Swapping residues in an antibody Fv against a FeoA protein

The target was a FeoA family protein from Exiguobacterium.

Target sequence: MTDLAMIPIGKPVVMTDLNKIEDRLRRRLLALGFYEGCPIVVRRRASFQGPLTIEQRDHHQMIAIRKSDAKNIGVFLP

Starting Fv, with VH and VL each numbered sequentially: VH: EVQLVESGGGLVQPGGSLRLSCAASGFTFSSYEMNWVRQAPGKGLEWVGFILPKSLNGTTEYSTSVKGRFTISRDNSKNTLYLQMNSLRAEDTAVYYCARRNFSQILGFWGQGTLVTVSS VL: DIQMTQSPSSLSASVGDRVTITCRASSSDYWLHWYQQKPGKAPKLLIYDASNLQSGVPSRFSGSGSGTDYTLTISSLQPEDFATYYCQQKDPFLYTFGQGTKLEIK

The two are predicted to dock like this:
Amino acid sequence: MTDLAMIPIGKPVVMTDLNKIEDRLRRRLLALGFYEGCPIVVRRRASFQGPLTIEQRDHHQMIAIRKSDAKNIGVFLP
Amino acid sequence: EVQLVESGGGLVQPGGSLRLSCAASGFTFSSYEMNWVRQAPGKGLEWVGFILPKSLNGTTEYSTSVKGRFTISRDNSKNTLYLQMNSLRAEDTAVYYCARRNFSQILGFWGQGTLVTVSS
Amino acid sequence: DIQMTQSPSSLSASVGDRVTITCRASSSDYWLHWYQQKPGKAPKLLIYDASNLQSGVPSRFSGSGSGTDYTLTISSLQPEDFATYYCQQKDPFLYTFGQGTKLEIK
């Protein structure tokens, strides 16, 4: 299993594991349409431990998340 | 072209209620997160809350300053965003803007605003 | 929760001046954006993700910074640039604006 922080910009992946992030953040991601099984794409990365921006196009959602949280989000490359 | 037009502002007494509307055009309204942002006279911008797209059941979120008193809703058949304001206080006096979120978590399109004055 | 402080709160400058406005965020974890607001008008997006100019924004505007410290620069001030400028961040939960910087004609 690969974590989200390792994923290159533009590479489609599937979210597989949200159990390692804080409960408040997990519930927020689910409410925003970022759930286990959904396809996402990393659209932007800041340098030096800055944020990642991820996109879920089916719900018109694009959010910034901390690199530290992305390291705790499991993904699958299809 | 994207257009957002707020209406419904006016003078109201403390403890009163008021409903604002924002008429949207030029985009698929039901597919976008919509926001309310306010600005007290001579002061800065303060985010009020948002409502998510229809596909996410129109889930809402509010700033702590208005939570429990304000309700955001939308009527996707009329392309209209609403702000129901209850238990109004003097500090709620502001110009209220509706805004559409673009990509990158930015508010890229804004209406002209409508003034709400809460005064005895 | 994000807290943002802009400096200065206000400044006076002359047409042609180079102006810098700073924004300090309590968190380095999120993107920073800049808005311009003229009196009686709605805010207008200038710069997103710290340094990217929004379409239609003149090239005299630039943004820089990373981590907690960000700067908006106007390289040669024009009469139409006298306005209030706001920085903004969003975490997964809410939008937060800085308190604003008012730029006035000297």

All structures and outcomes here were predicted rather than measured, and real binding may differ.

The first mutant carried VL Phe93→Leu, and its predicted affinity for the target worsened sharply. In the starting design, this CDR-L3 ring lay against Arg24, Leu25 and Arg28 on a target helix. Leucine is also hydrophobic, but it lacks the broad, flat face that suits arginine side chains. That may have been the cost, although the mutant could not be placed reliably enough to check. The starting design remained the current lead.

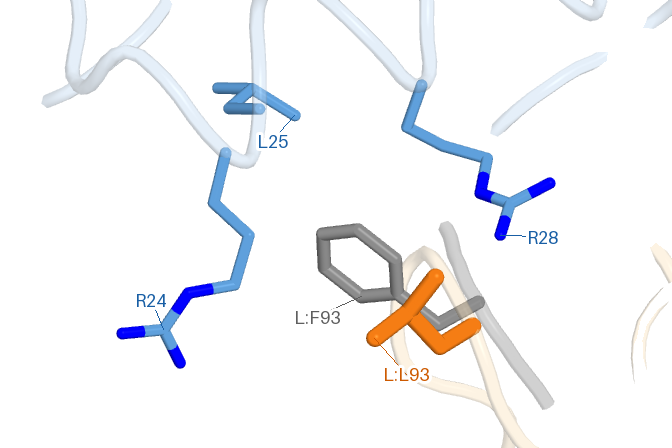
VL Phe93→Leu, with the old side chain in gray, the new one in orange, and target Arg24, Leu25 and Arg28 in blue. The close-ups each come from a single predicted structure, whose polar contacts are dashed; the text counts only contacts that most of the models share.

After VH Ser31→Thr + VH Ser55→Pro, the expected affinity was lower. VH Ser31 in CDR-H1 had only grazed target His60, while VH Ser55 in CDR-H2 had hydrogen-bonded to target His59. Proline has no hydroxyl and constrains the backbone, so it may have disturbed that loop. With no trustworthy structure for the mutant and both swaps made together, neither could be singled out.

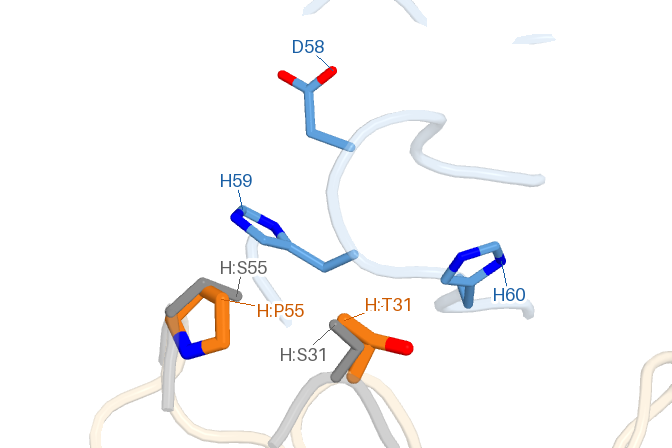
VH Ser31→Thr + VH Ser55→Pro, with target Asp58, His59 and His60.

VH Ser55→Lys + VL Tyr30→Leu gave a large loss in predicted affinity. The swaps removed the serine that bonded to target His59 and a CDR-L1 ring that rested on target Ala64 and Arg66. A new positive charge might sit poorly near this arginine-rich site, and leucine might be a poor substitute for the ring, but the modelled complex was too uncertain to support either idea.

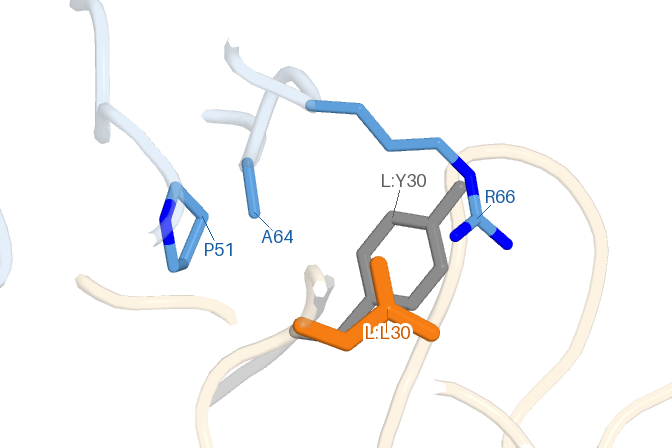
VL Tyr30→Leu, with target Pro51, Ala64 and Arg66.

Calculations indicated that VH Arg101→Asn + VL Lys90→Val favored complex formation, and this mutant became the current lead. VH Arg101 in CDR-H3 had hydrogen-bonded to the backbone of target His60 and Met62, whereas the asparagine made no lasting contact. VL position 90, in CDR-L3, had no regular partner on the target before or after.

The surrounding interface shifted. Target Arg28 traded its salt bridge with VH Glu61 for one with VH Glu33 and gained packing from VH Phe50. VH Leu52 reached target Ala31, while VH Ser55 and Leu56 let go of target His59. Both swaps removed a positive charge, which plausibly eased the approach to a basic surface, though their separate contributions remained unknown.

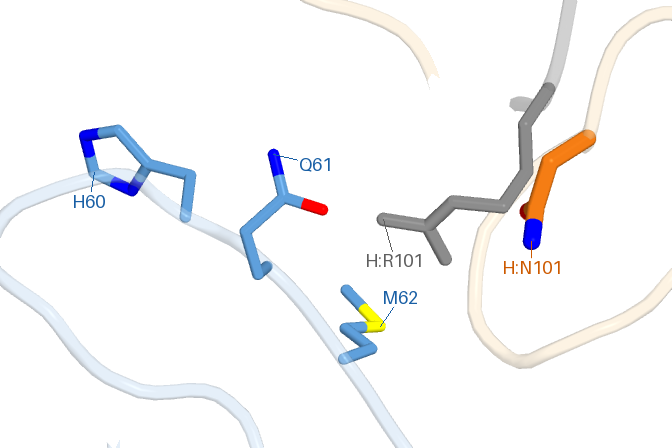
VH Arg101→Asn, with target His60, Gln61 and Met62.

VL Phe93→Leu was tried on the new lead, and computed affinity worsened. This time there was a structure to inspect: leucine still touched target Arg24 but no longer reached Leu25 or Arg28. The larger ring appeared necessary to span that stretch of helix.

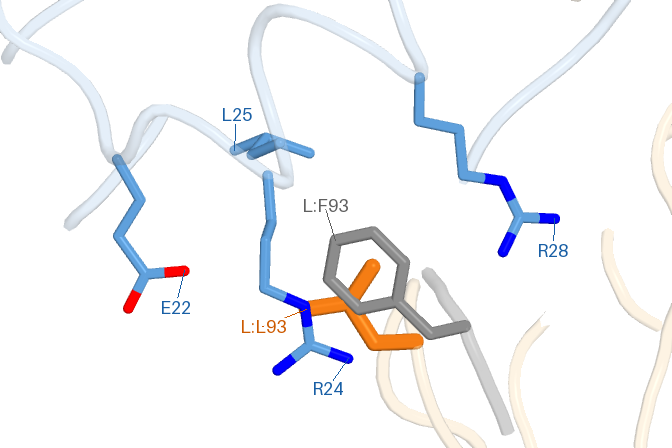
VL Phe93→Leu, with target Glu22, Arg24, Leu25 and Arg28.

With VH Ser104→Phe, the modelled affinity was lower. The CDR-H3 serine had sat against target Met62, and phenylalanine kept that contact while adding target Thr53. Elsewhere, VH Leu56 met target Arg27 and VH Glu61 met target Arg24. However, VH Gln105 lost its hydrogen bond to the backbone of target Ala64, and VH Phe50 and Leu52 came away from target Arg28 and Ala31, respectively. Making room for the ring seemed to cost more than the new contacts returned.

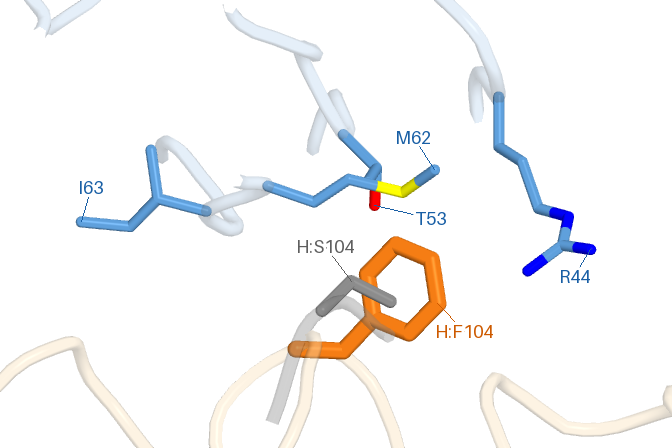
VH Ser104→Phe, with target Arg44, Thr53, Met62 and Ile63.

The VH Ser55→Asn mutant showed a gain in predicted affinity and became the current lead. The serine had already lost its bond to target His59, and asparagine did not consistently touch the target either, so the contacts did not explain the gain.

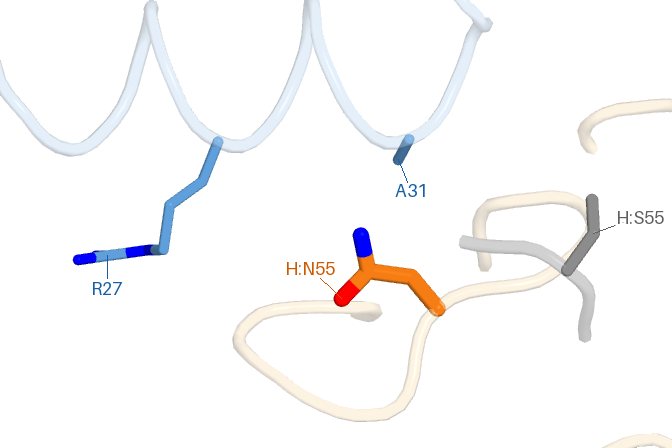
VH Ser55→Asn, with the old binder laid onto the new pose and target Arg27 and Ala31 drawn.

In the calculations, VH Glu33→Tyr + VL Asp49→Gln strongly disfavored complex formation. Each swap removed a salt bridge, from CDR-H1 to target Arg28 and from CDR-L2 to target Arg44. The tyrosine settled against target Leu32, while the glutamine stayed against target Arg44 and hydrogen-bonded to both it and Thr53. VL Asn52 also bonded to target Arg44, and VH Glu61 recovered its bridge to target Arg28. These replacements were apparently worth less than the original charge pairs, though the loss could not be divided between the swaps.

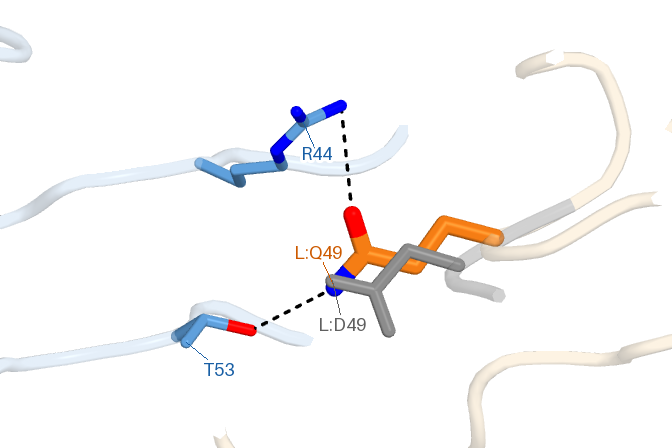
VL Asp49→Gln, with target Arg44 and Thr53.

Next came VH Phe103→Asp, and predicted affinity improved. The CDR-H3 phenylalanine had leaned on target Met62. Aspartate preserved that contact and added a salt bridge to Arg44, on a target strand, which was already paired with VL Asp49. A complementary charge seemed more useful here than a large hydrophobic ring. This mutant became the current lead.

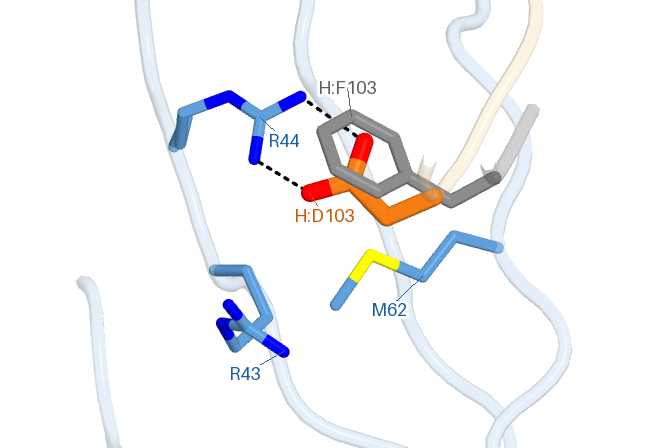
VH Phe103→Asp, with target Arg43, Arg44 and Met62.

After VH Ser104→Phe was made on this lead, the expected affinity was much lower. The ring touched target Arg44 as well as Met62, and VH Leu56 picked up target Ala31. But neighboring VH Asp103 lost its packing against target Met62, and a backbone hydrogen bond between VH Ser31 and target Gln61 disappeared. As before, bulk at this position appeared to displace other contacts.

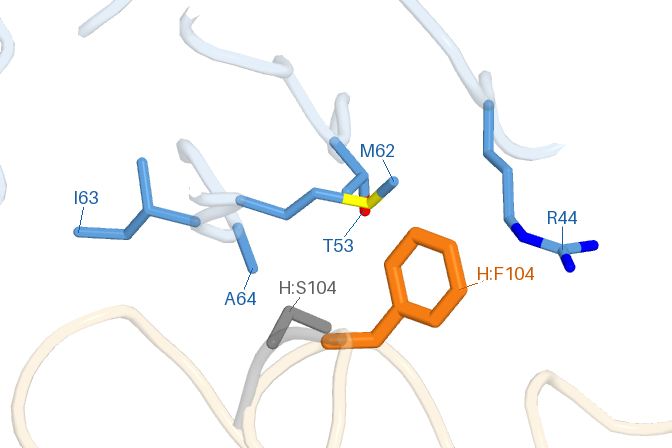
VH Ser104→Phe, with target Arg44, Thr53, Met62, Ile63 and Ala64.

VL Tyr30→Phe produced a steep loss in computed affinity. The swap removed only a hydroxyl, and the ring still rested on Arg66 in a target loop, although adjacent VL Asp29 stopped packing against that arginine. The hydroxyl may have helped position CDR-L1, but so small a change in contacts did not account for the size of the loss.

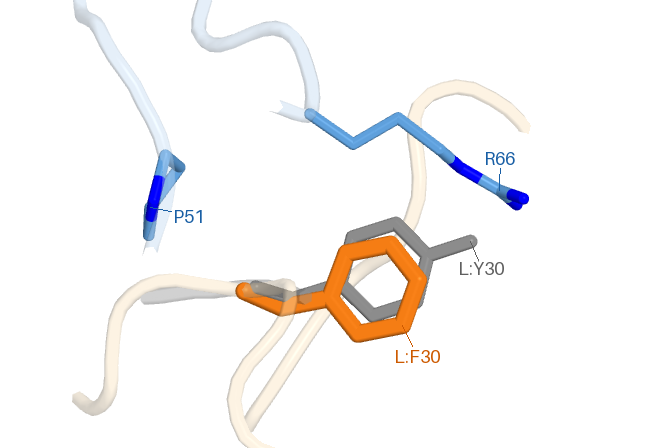
VL Tyr30→Phe, with target Pro51 and Arg66.

Modelling indicated that VL Tyr48→Lys disfavored complex formation. This framework tyrosine had lain against target Arg44, whereas lysine found no stable contact. VH Gln105 also rearranged, giving up its bond to the backbone of target Ala64 for a hydrogen bond to target Arg28 and packing against Ile63. An aromatic face was probably a better neighbor for target Arg44 than another positive charge.

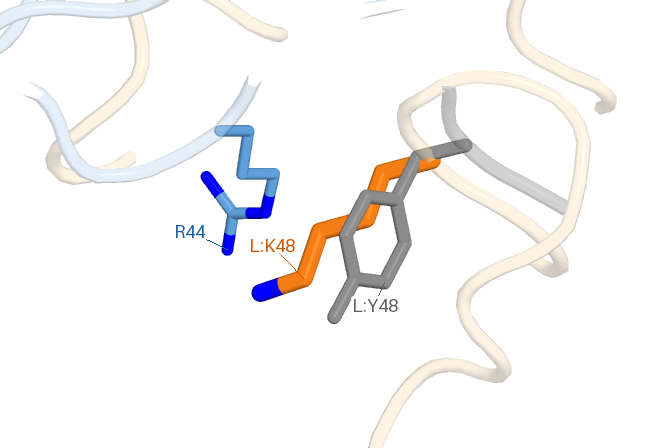
VL Tyr48→Lys, with target Arg44.

The next mutant carried VL Trp31→Val, and predicted affinity worsened greatly. The CDR-L1 tryptophan had covered target Arg44, Arg45, Ala46 and Pro51 and hydrogen-bonded to Thr53. Valine reached only target Pro51 and Ala64. New packing of VH Leu56 on target Ala31 and VH Gln105 on target Ala64 did not compensate, presumably because valine offered neither the indole's breadth nor its hydrogen-bond donor.

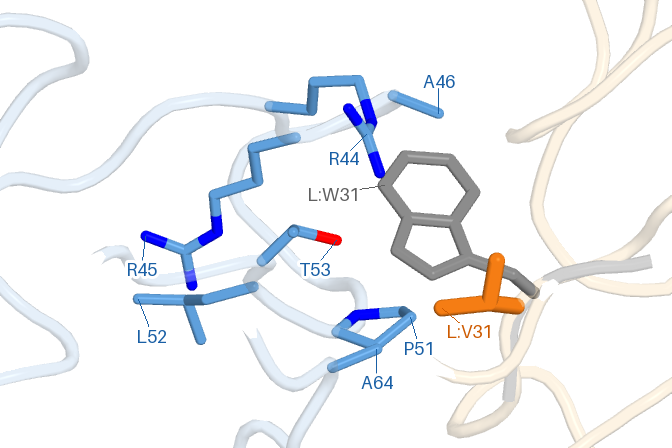
VL Trp31→Val, with target Arg44, Arg45, Ala46, Pro51, Leu52, Thr53 and Ala64.

After VH Asp103→Ser, the modelled affinity was lower. The salt bridge to target Arg44 vanished, and packing against target Met62 gave way to a hydrogen bond between the backbones. VH Gln105 moved onto target Arg28 as VL Phe93 left it, and VH Leu56 touched target Ala31. Aspartate had now outperformed both a large and a small neutral residue, which pointed to its charge as the useful feature.

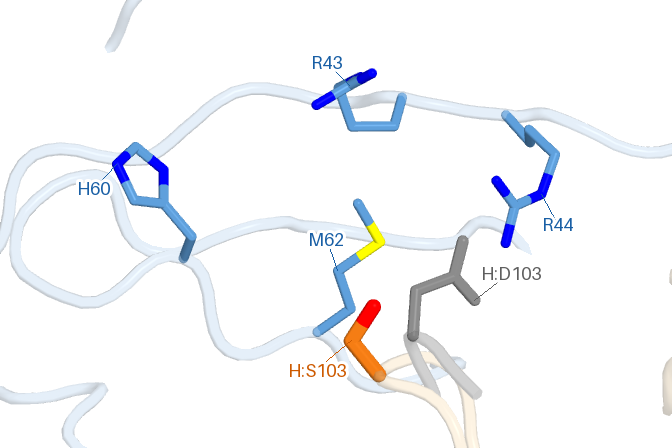
VH Asp103→Ser, with target Arg43, Arg44, His60 and Met62.

VH Ser104→Phe + VL Phe93→Leu brought a large loss in predicted affinity. The new VH ring touched only target Met62, as serine had, while the VL leucine kept target Arg24 and lost Leu25 and Arg28. Each swap had been unfavorable alone, and combining them offered no rescue.

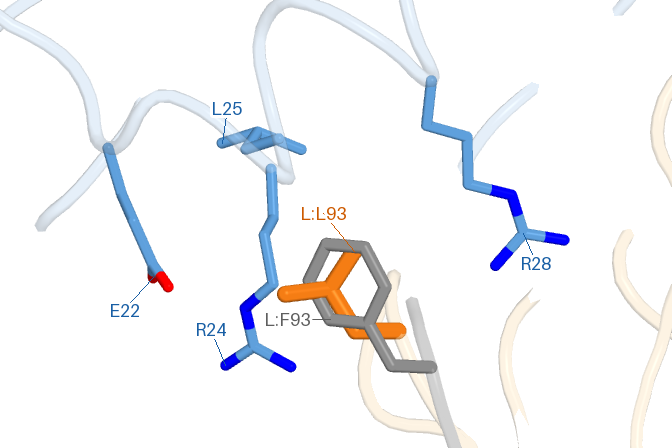
VL Phe93→Leu, with target Glu22, Arg24, Leu25 and Arg28.

The best design overall therefore carried VH Ser55→Asn + VH Arg101→Asn + VH Phe103→Asp + VL Lys90→Val. It was predicted to bind far better than the starting Fv, with moderate confidence in the modelled interface.

Final Fv: VH: EVQLVESGGGLVQPGGSLRLSCAASGFTFSSYEMNWVRQAPGKGLEWVGFILPKNLNGTTEYSTSVKGRFTISRDNSKNTLYLQMNSLRAEDTAVYYCARNNDSQILGFWGQGTLVTVSS VL: DIQMTQSPSSLSASVGDRVTITCRASSSDYWLHWYQQKPGKAPKLLIYDASNLQSGVPSRFSGSGSGTDYTLTISSLQPEDFATYYCQQVDPFLYTFGQGTKLEIK

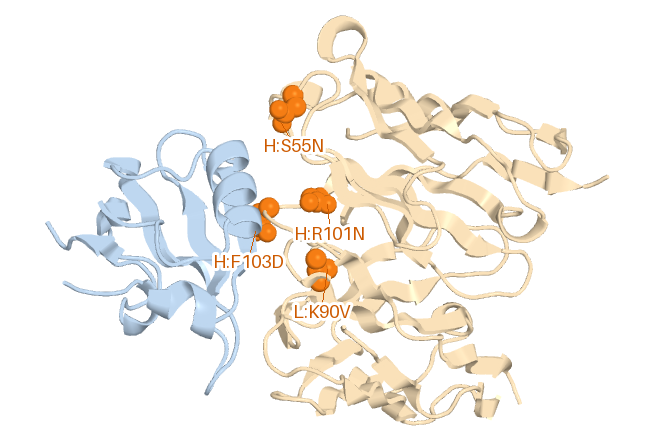
The whole final complex, with the target in pale blue, the binder in pale orange, and side chains that differ from the start as orange spheres.

The predictions favored a binder that met this target's arginines with acids and aromatic rings. VH Asp103 and VL Asp49 paired with target Arg44, VH Glu33 with target Arg28, and VH Glu61 with target Arg24. Of these acids, only VH Asp103 was tested on its own. The favored rings were VL Trp31 across the patch around target Arg44 and Pro51, VL Tyr48 against target Arg44, VL Phe93 along the target helix, and VL Tyr30, hydroxyl included, on target Arg66.

Beside target Met62, the predictions preferred a small serine at VH position 104. They also preferred asparagine to serine at VH position 55, for no visible reason, and favored the joint removal of positive charges at VH position 101 and VL position 90. They argued against trimming the VL rings, neutralizing the salt-bridging acids, putting lysine beside target Arg44, or crowding VH position 104 with a bulky ring, even when that ring made a new contact.